Nanobody design against a Bacillales helix-turn-helix protein

This site posed a mixed chemical problem: its helices and loops set greasy side chains beside charged and amide groups, and a binder covering the former had to replace the water stripped from the latter. The target was a helix-turn-helix domain-containing protein from Bacillales, possibly one domain of it. All structures and binding effects described here were inferred by computation, and none was measured.

Target sequence: MKKNKNLLDMTASLLKEGSPDLRESLEGLSPVYAKIIFARRIQCGYTQEQLASKAKTGLKTISRAEGGFDNLSTATYDKIFNALNLSIKDIAEAMIQLQANNDELAATSR

Starting nanobody: DVQLVESGGGLVQAGGSLRLSCAASGFTFSNYAMYWGRQAPGKGREWVSFISINGGQTAYASSVKGRFTISRDNAKNTLYLQMNNLKPEDTALYYCAKIGIGGYGGADSWGQGTQVTVSS

The predicted pose of the binder on its target:
């Protein structure tokens, strides 16, 4: 796997965390939400523990949300999105940007 | 429409200091992480510094760490870059950038930049 040097990789390394592979599948809502939650948490400057506290949930729940697990309720996602100060519009824009990034990555990796 | 307008660049001798400003409009500044990038003549874009939404977390490229300080004033919709102990290799067009909420690849908007030229 090539070392990714984009800004999110750099800021995630300062929080001592890995970053998702941008070529990962975006099939299904769980992987899409995982990427949105991770990117937004890094932009907010939160550790997973800090996000768990703000969302009033457990650390394992945040880890599963960012891992793309499909066993989380919509109520759980609402807590996480509210803690990240994300509106429905924000989430929609993030989905569009993720699709655009995925298309760009696929084009450059040919 | 998103607008990012940089200022504070100029010509400075090595060892000197400059403070760059970026005035933001057309979006809710306090809802977005921001960064400074730069581009030297004939070279690709290089990220310089990142700041989180509330200003609590910052990151720097290794080439500027310890010399540059990023800050933001959300009440004034302004991003800053304090540059100390400037070196000739810091010569570049400096631009600020808005990071999109789902942004993995960097900015979704950026300004036209302000030129910084450091002479020997």
């Amino acid at each position: 796997m090539k070392k990714n040097k984009n800004l999110l990789d750099m800021t995630a390394s300062l929080l001592k965390e890995g970053s998702p592979d941008l070529r990962e599948s975006l099939e299904g809502l769980s992987p899409v939400y995982a990427k949105i939650i991770f990117a937004r948490r890094i932009q907010c400057g939160y550790t997973q523990e800090q996000l768990a506290s703000k969302a009033k949930t457990g650390l394992k729940t945040i880890s599963r949300a960012e891992g793309g697990f499909d066993n989380l309720s919509t109520a759980t996602y609402d807590k996480i999105f509210n803690a990240l100060n994300l509106s429905i519009k924000d989430i929609a824009e993030a989905m569009i940007q993720l699709q655009a990034n995925n298309d760009e990555l696929a084009a450059t990796s040919r | 429409d998103v607008q990012l307008v940089e200022s504070g660049g100029g010509l400075v001798q090595a060892g000197g200091s400059l403070r760059l400003s970026c005035a933001a409009s057309g979006f809710t500044f306090s809802n977005y992480a921001m960064y400074w990038g730069r581009q030297a003549p004939g070279k690709g874009r290089e990220w310089v510094s990142f700041i989180s939404i509330n200003g609590g977390q910052t990151a720097y490229a290794s080439s500027v760490k310890g010399r540059f300080t990023i800050s933001r004033d959300n009440a004034k919709n302004t991003l800053y870059l304090q540059m100390n102990n400037l070196k000739p290799e810091d010569t570049a067009l400096y631009y600020c950038a808005k990071i999109g909420i789902g942004g993995y690849g960097g900015a979704d908007s950026w300004g036209q930049g302000t030129q910084v030229t450091v002479s020997s």

Numbering ran sequentially along each chain, not by an antibody scheme. Each mutant was made from the running best and ranked against it on predicted binding. Substituted residues always belonged to the binder, and the partners they touched to the target.

Mutant 1 combined S52→N in CDR2 with I99→W and G103→L in CDR3. I99 had rested against target L7 and Q43, while S52 and G103 only grazed the region around Q43. It ranked far lower than the start and had no reliable pose. All three side chains grew, so crowding near Q43 was a plausible cause.

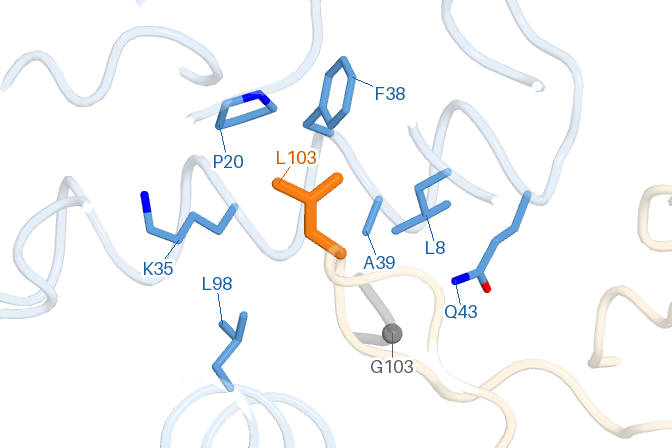
G103→L laid onto the earlier pose near target L8, A39 and Q43, with the old side chain gray, the new one orange and target residues blue. The close-ups each come from a single predicted structure, whose polar contacts are dashed; the discussion ignores those that don't recur across predictions.

Mutant 2 carried N31→H, I53→Y and Y104→W, one in each CDR. The backbones of N31 and I53 had hydrogen-bonded to target R40 and Q43, respectively. Y104 had lain among L8, L22, K35, F38, A39 and L98, bonding to the K35 backbone. The design ranked far lower. Its placement was uncertain, though the larger rings may have fitted poorly.

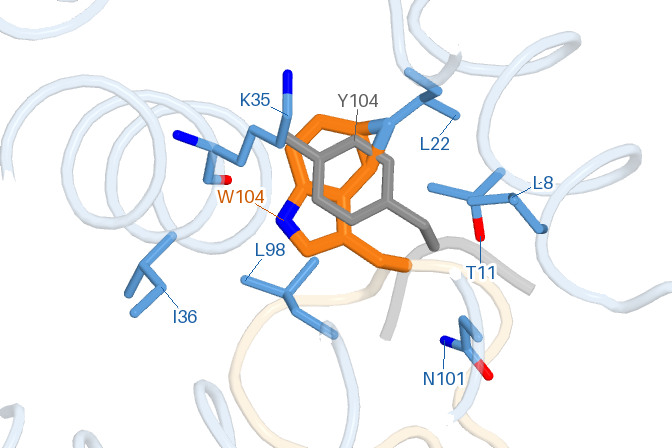
Y104→W beside target L8, L22, K35 and L98.

Mutant 3 introduced N31→V and A33→V in CDR1, with S52→Q. N31 had bonded through its backbone to target R40, A33 had leaned on Q43, and S52 had brushed Q43 to G45. This combination ranked lower, without a dependable pose. Added bulk around Q43 was again a possible reason.

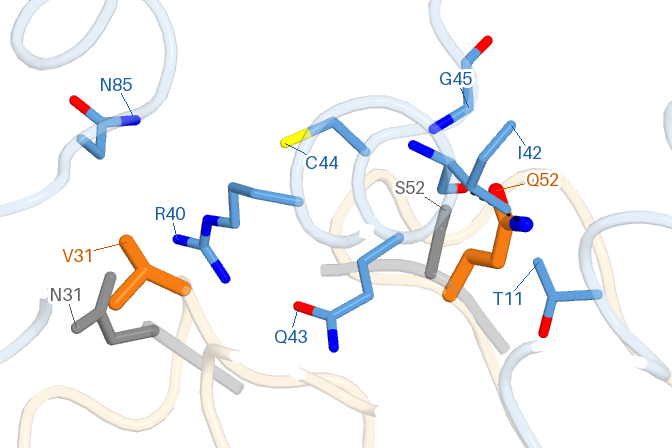
S52→Q and N31→V with target R40, Q43, C44 and G45.

Mutant 4 paired S52→D with I101→L. S52 had made only glancing contact, whereas I101 in CDR3 had touched target L86, D90 and A94 and bonded through its backbone to Q43. The pair ranked lower. With no trustworthy pose, the effect of a new negative charge could not be separated from that of altered branching.

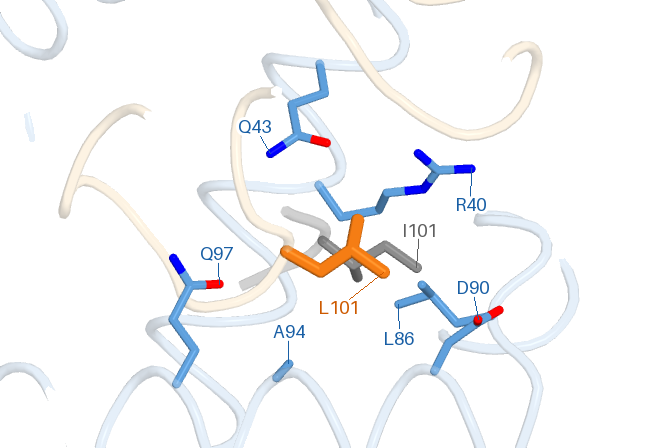
I101→L near target Q43, L86, D90 and A94.

Mutant 5 contained I53→L and G102→R. I53 had covered target Q43 and C44, and G102 in CDR3 had skimmed A39, A94, Q97 and L98. It ranked lower and could not be placed reliably. Arginine may have needed more room than the glycine position offered.

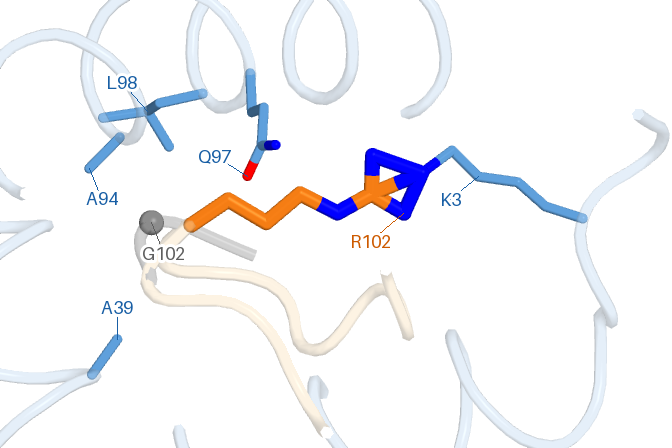
G102→R beside target A39, A94, Q97 and L98.

Mutant 6 changed two CDR3 isoleucines, I99→M and I101→Q. The first had touched target L7 and Q43, the second L86, D90 and A94. The result ranked far lower, and its contacts were uncertain. Putting a polar amide against the nonpolar L86 and A94 may have been costly.

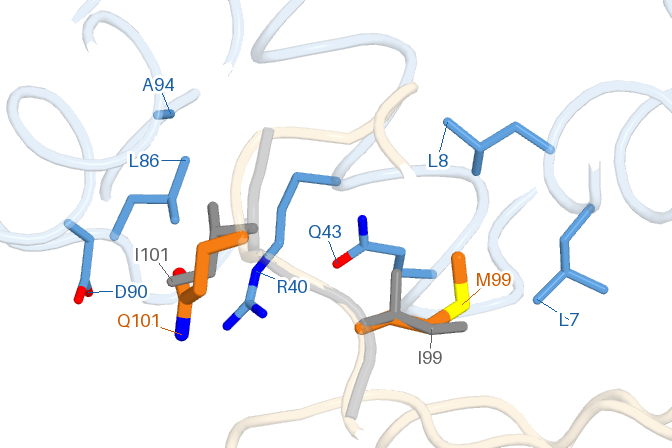
I101→Q and I99→M laid onto the earlier pose, with target L7, Q43, L86 and D90.

Mutant 7 brought together S52→T, Q57→R and I99→M. S52 had grazed target Q43 to G45, Q57 in CDR2 had touched G45, and I99 had met L7 and Q43. It ranked higher and became the running best. T52 sat more snugly, M99 kept the isoleucine's partners, and R57 added a salt bridge to E17 and a hydrogen bond to the L15 backbone. Arginine's reach and charge offered a likely explanation, although its effect was not isolated. The tolerance of M99 here also pointed to I101→Q as the trouble in mutant 6.

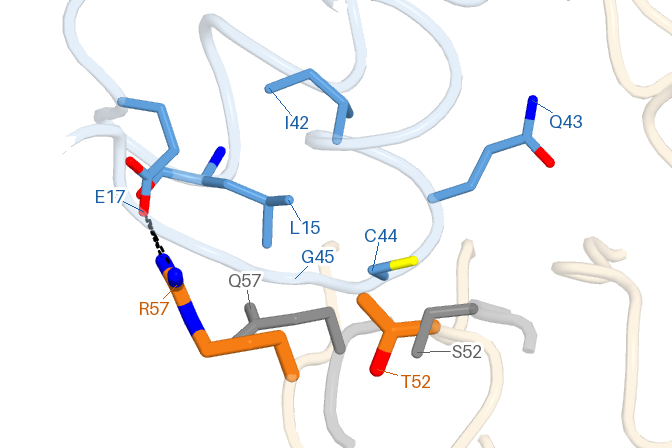
Q57→R and S52→T with target L15, E17, Q43 and G45.

Mutant 8 altered CDR3 through G100→N, A107→I and D108→S. The G100 backbone had bonded to target Q43, A107 had lacked a steady partner, and D108 had brushed Q97. The set ranked higher and was carried forward. In a shifted pose, N100 lay against Q97 and I107 against L7, while S108 made no lasting contact. Binder Y35 gained a hydrogen bond to T11, binder F50 reached L15, and the binder's M99 backbone bonded to Q43, although its I101 left L86. Fuller burial of the target's leucines may have contributed.

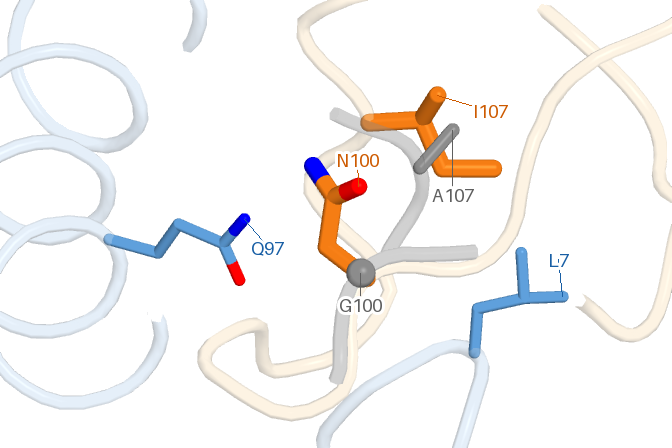
A107→I and G100→N near target L7 and Q97, with the old binder laid onto the new pose.

Mutant 9 made T52→S and I53→G in CDR2. Both old side chains had pressed on target Q43 and C44, and T52 also on G45. Ranking higher, it became the running best. S52 touched only lightly, but G53 kept the bond between its backbone and that of Q43. The binder's A33 backbone gained a bond to Q43 as its M99 lost one, and binder N54 bonded to the C44 backbone. A trimmer, more flexible loop may have settled better, even though binder R57 now approached the like-charged target R41.

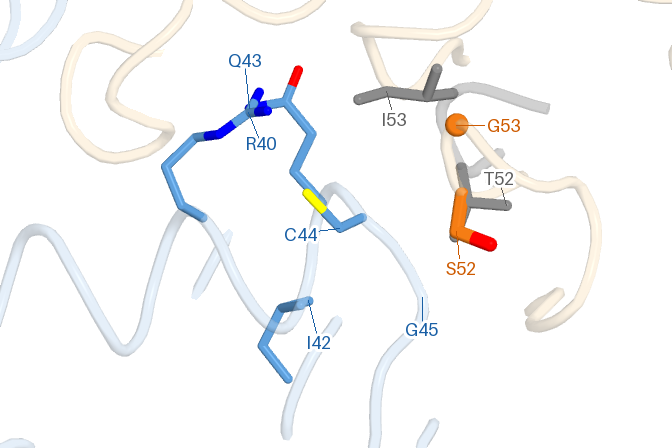
T52→S and I53→G beside target I42, Q43, C44 and G45.

Mutant 10 carried Y32→L, G102→V and G103→K. Y32 in CDR1 and G103 had grazed target Q43, and the G102 backbone had bonded to Q97. It ranked far lower. V102 met A94, Q97 and L98, while L32 and K103 made little contact. The pose moved, breaking the bonds from binder A33 to Q43 and from binder R57 to L15. Replacing the CDR3 glycines may have displaced the other loops from their partners.

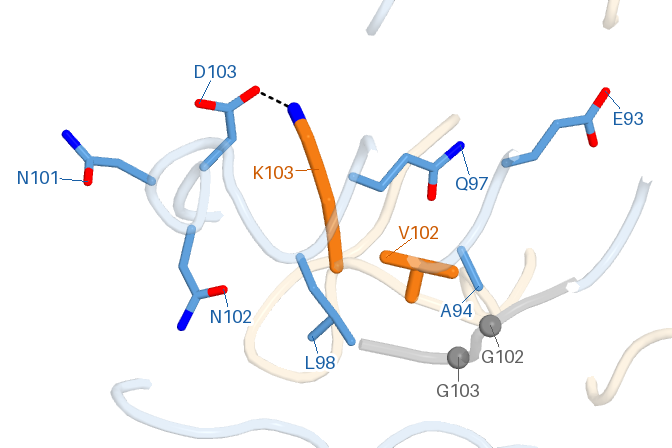
G102→V and G103→K near target A94, Q97, L98 and N101.

Mutant 11 combined S52→G, G103→L and Y104→G. The first two positions had touched the target lightly, but Y104 had filled the space among L8, K35, F38, A39 and L98 and hydrogen-bonded to D9 and N101. This design ranked far lower, with no credible pose. Removing the ring probably left that largely nonpolar patch uncovered.

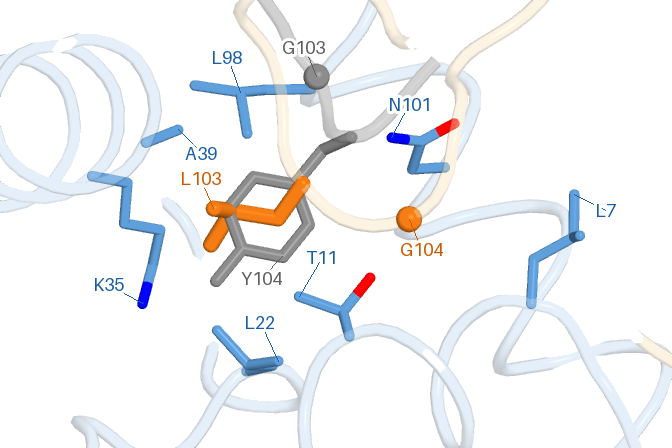
Y104→G and G103→L with target K35, A39, L98 and N101.

Mutant 12 introduced N31→S, R57→S and G105→T. N31 had bonded to target R40 and N85, R57 had engaged E17 and the backbones of L15 and Y46, and G105 had skimmed Q97 and N101. The three together ranked far lower. S31 kept only the backbone bond to R40, and S57 only a contact with L15. T105 bonded to the Q97 backbone, but binder G102 lost its own bond to Q97. The serines seemed too short to sustain the polar network.

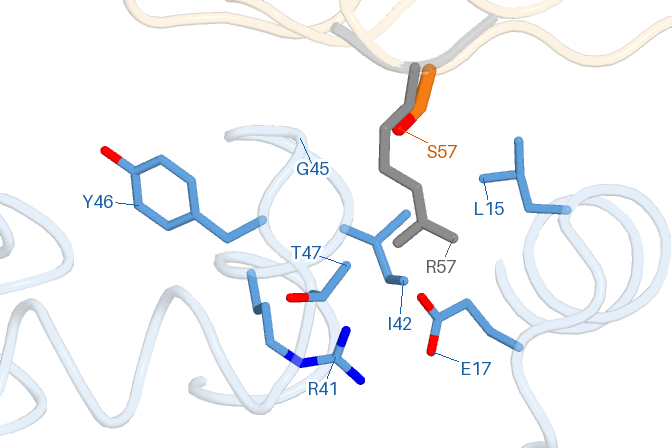
R57→S beside target L15, E17, R41 and Y46.

Mutant 13 contained F50→Y, G53→E and I101→L. F50 in CDR2 had covered target T11 and L15, G53 had bonded to the Q43 backbone, and I101 had lain against R40, L86 and D90. It ranked far lower, and no reliable contacts were available to explain why. I101→L also appeared in mutant 4, but was never tested alone.

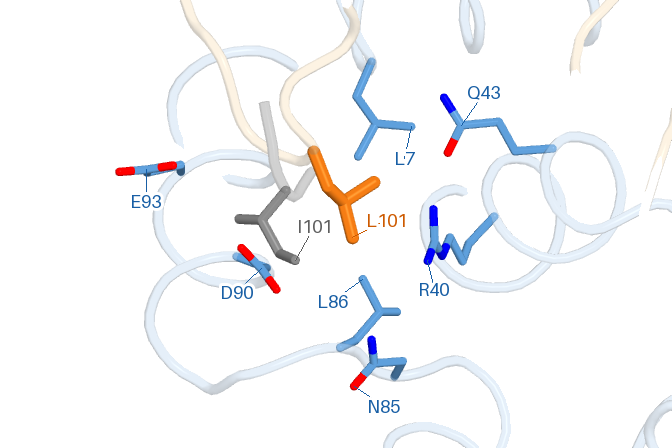
I101→L near target R40, Q43, L86 and D90.

Mutant 14 made Y35→Q, R57→K and I107→P. Y35 in CDR1 and I107 had both touched target L7, Y35 had bonded to T11, and R57 had paired with E17. The variant ranked far lower. K57 kept the salt bridge but not the bonds to the L15 and Y46 backbones, Q35 scarcely reached L7, and P107 had no steady partner. Uncovering L7 and losing arginine's broad hydrogen-bonding group were both plausible costs.

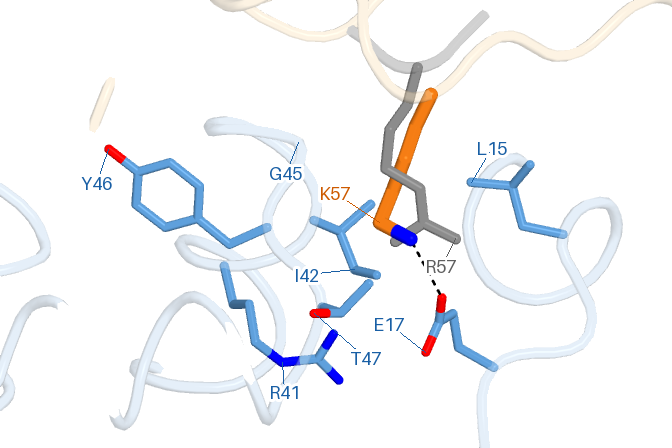
R57→K with target L15, E17, G45 and Y46.

Mutant 15 joined Y35→F, S52→G and G105→L. Y35 had met target L7 and T11, whereas S52 and G105 had only brushed the surface. It ranked far lower, leaving the pose unresolved. Phenylalanine lacked the hydroxyl needed for the T11 bond, though changed flexibility in either loop could also have mattered.

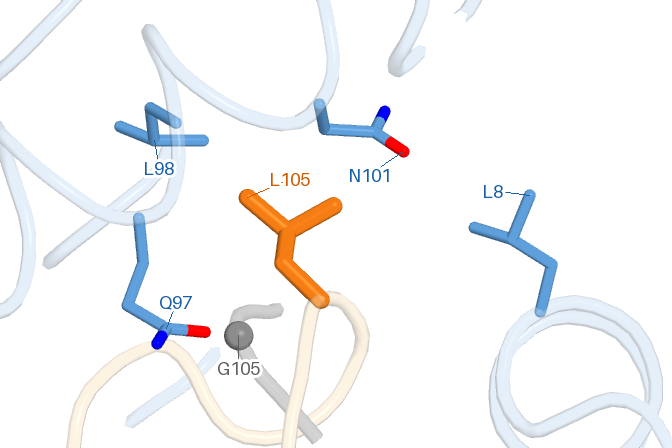
G105→L beside target L8, Q97, L98 and N101.

Mutant 16 carried R57→T, N100→R and Y104→L. R57 had bridged to target E17, N100 had contacted Q43 and Q97, and Y104 had occupied the patch around F38. This set ranked far lower. The pose shifted, and although R100 kept the asparagine's contacts, T57 touched only L15, and L104 lost F38, A39 and the bonds to D9 and N101. The shorter side chains at 57 and 104 were the likelier causes.

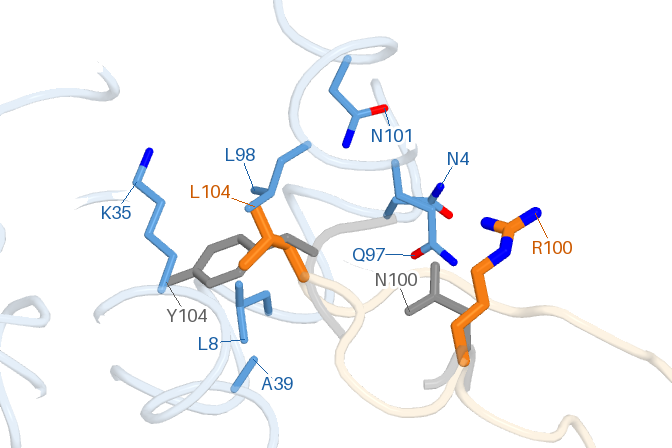
Y104→L and N100→R near target L8, K35, Q97 and L98.

Mutant 17 replaced three tyrosines through Y32→F, Y35→I and Y104→W. Y32 had grazed target Q43, while the side chains of Y35 and Y104 had bonded to T11 and D9, respectively. It ranked far lower. In an altered pose, F32 had no steady contact, I35 met L7 and M10, and W104 met L15, K35, A39 and L98. These greasy contacts apparently did not make up for the lost hydroxyl bonds.

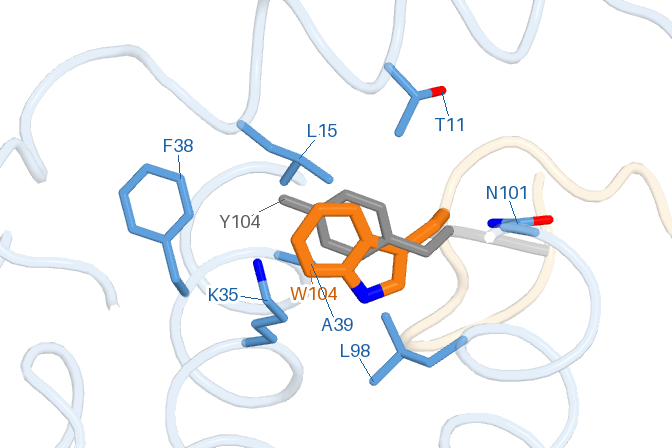
Y104→W among target L15, K35, F38, A39 and L98.

Mutant 18 combined R57→K, M99→Q and Y104→L. R57 had held target L15, E17 and Y46, M99 had leaned on Q43, and Y104 had reached L8, D9 and F38, among others. The combination ranked far lower. Q99 bonded to Q43 and K57 retained the salt bridge, but L104 lost L8, D9 and F38. Binder A33 and I101 gave up their backbone bonds to Q43 as binder G102 gained one, suggesting that extra bonds to Q43 could displace existing ones.

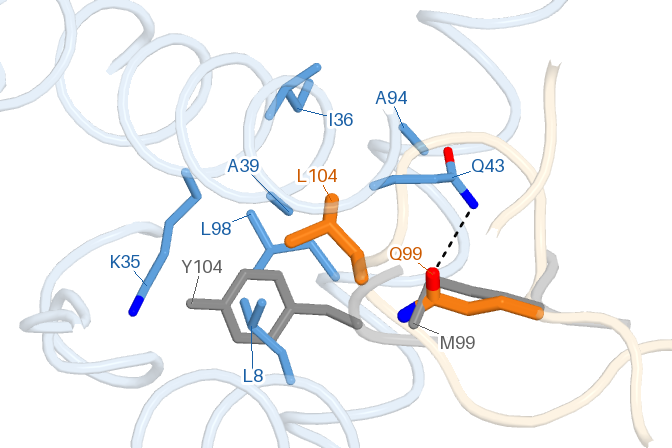
Y104→L and M99→Q with target K35, A39, Q43 and L98.

Mutant 19 introduced A33→G, Y35→W and G102→D. A33 had rested on target Q43, Y35 had met L7 and T11, and G102 had bonded to Q97. It ranked far lower. W35 spread over L7, M10, T11 and L14 and still bonded to T11, D102 bonded to N101, and G33 kept only its backbone bond to Q43. The pose shifted, however, parting binder W47 from L14 and breaking the bond from binder R57 to L15. Local gains may have come at the expense of the overall fit.

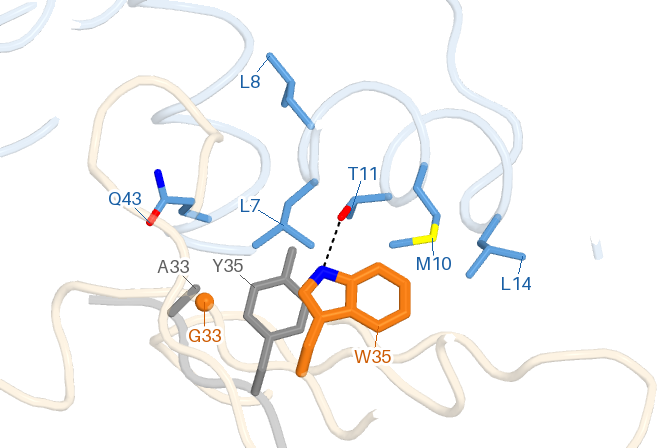
Y35→W and A33→G near target L7, M10, T11, L14 and Q43.

The best design overall was mutant 9, which ranked far higher than the start and had a confidently predicted interface. It carried I53→G, Q57→R, I99→M, G100→N, A107→I and D108→S, with position 52 back at serine.

Final nanobody: DVQLVESGGGLVQAGGSLRLSCAASGFTFSNYAMYWGRQAPGKGREWVSFISGNGGRTAYASSVKGRFTISRDNAKNTLYLQMNNLKPEDTALYYCAKMNIGGYGGISSWGQGTQVTVSS

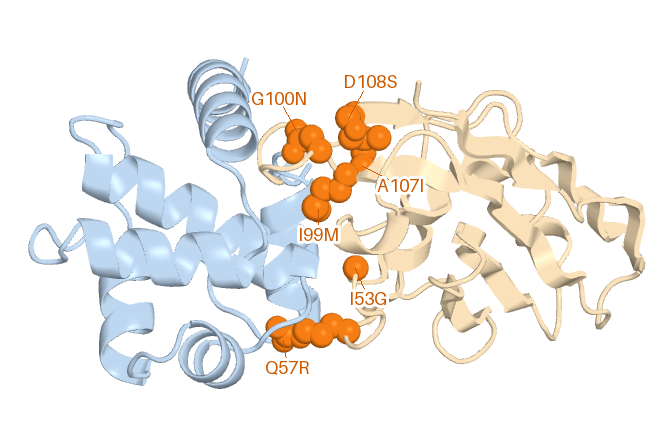
The whole final complex, with the target pale blue, the binder pale orange and side chains that differ from the start as orange spheres.

Because substitutions always came in groups, the preference at any one position remained an inference. The predictions favored a binder that surrounded target Q43 with backbone hydrogen bonds, here from A33, G53, N100 and I101. That arrangement went with small side chains at binder positions 33, 52 and 53, isoleucine at 101, and glycines at 102, 103 and 105. Nearby, they favored asparagine at 31 for target R40 and N85, and arginine at 57 to pair with target E17 while bonding to the neighboring backbone.

On the greasier surface, the predictions favored binder W47, F50 and I107 over target L7, M10, L14 and L15, along with tyrosines at 35 and 104, each supplying a ring for packing and a hydroxyl for a polar partner. They disfavored combinations that put bulk on the CDR3 glycines, shortened R57, or replaced I101 or either of those tyrosines, even when the new side chain made contacts of its own.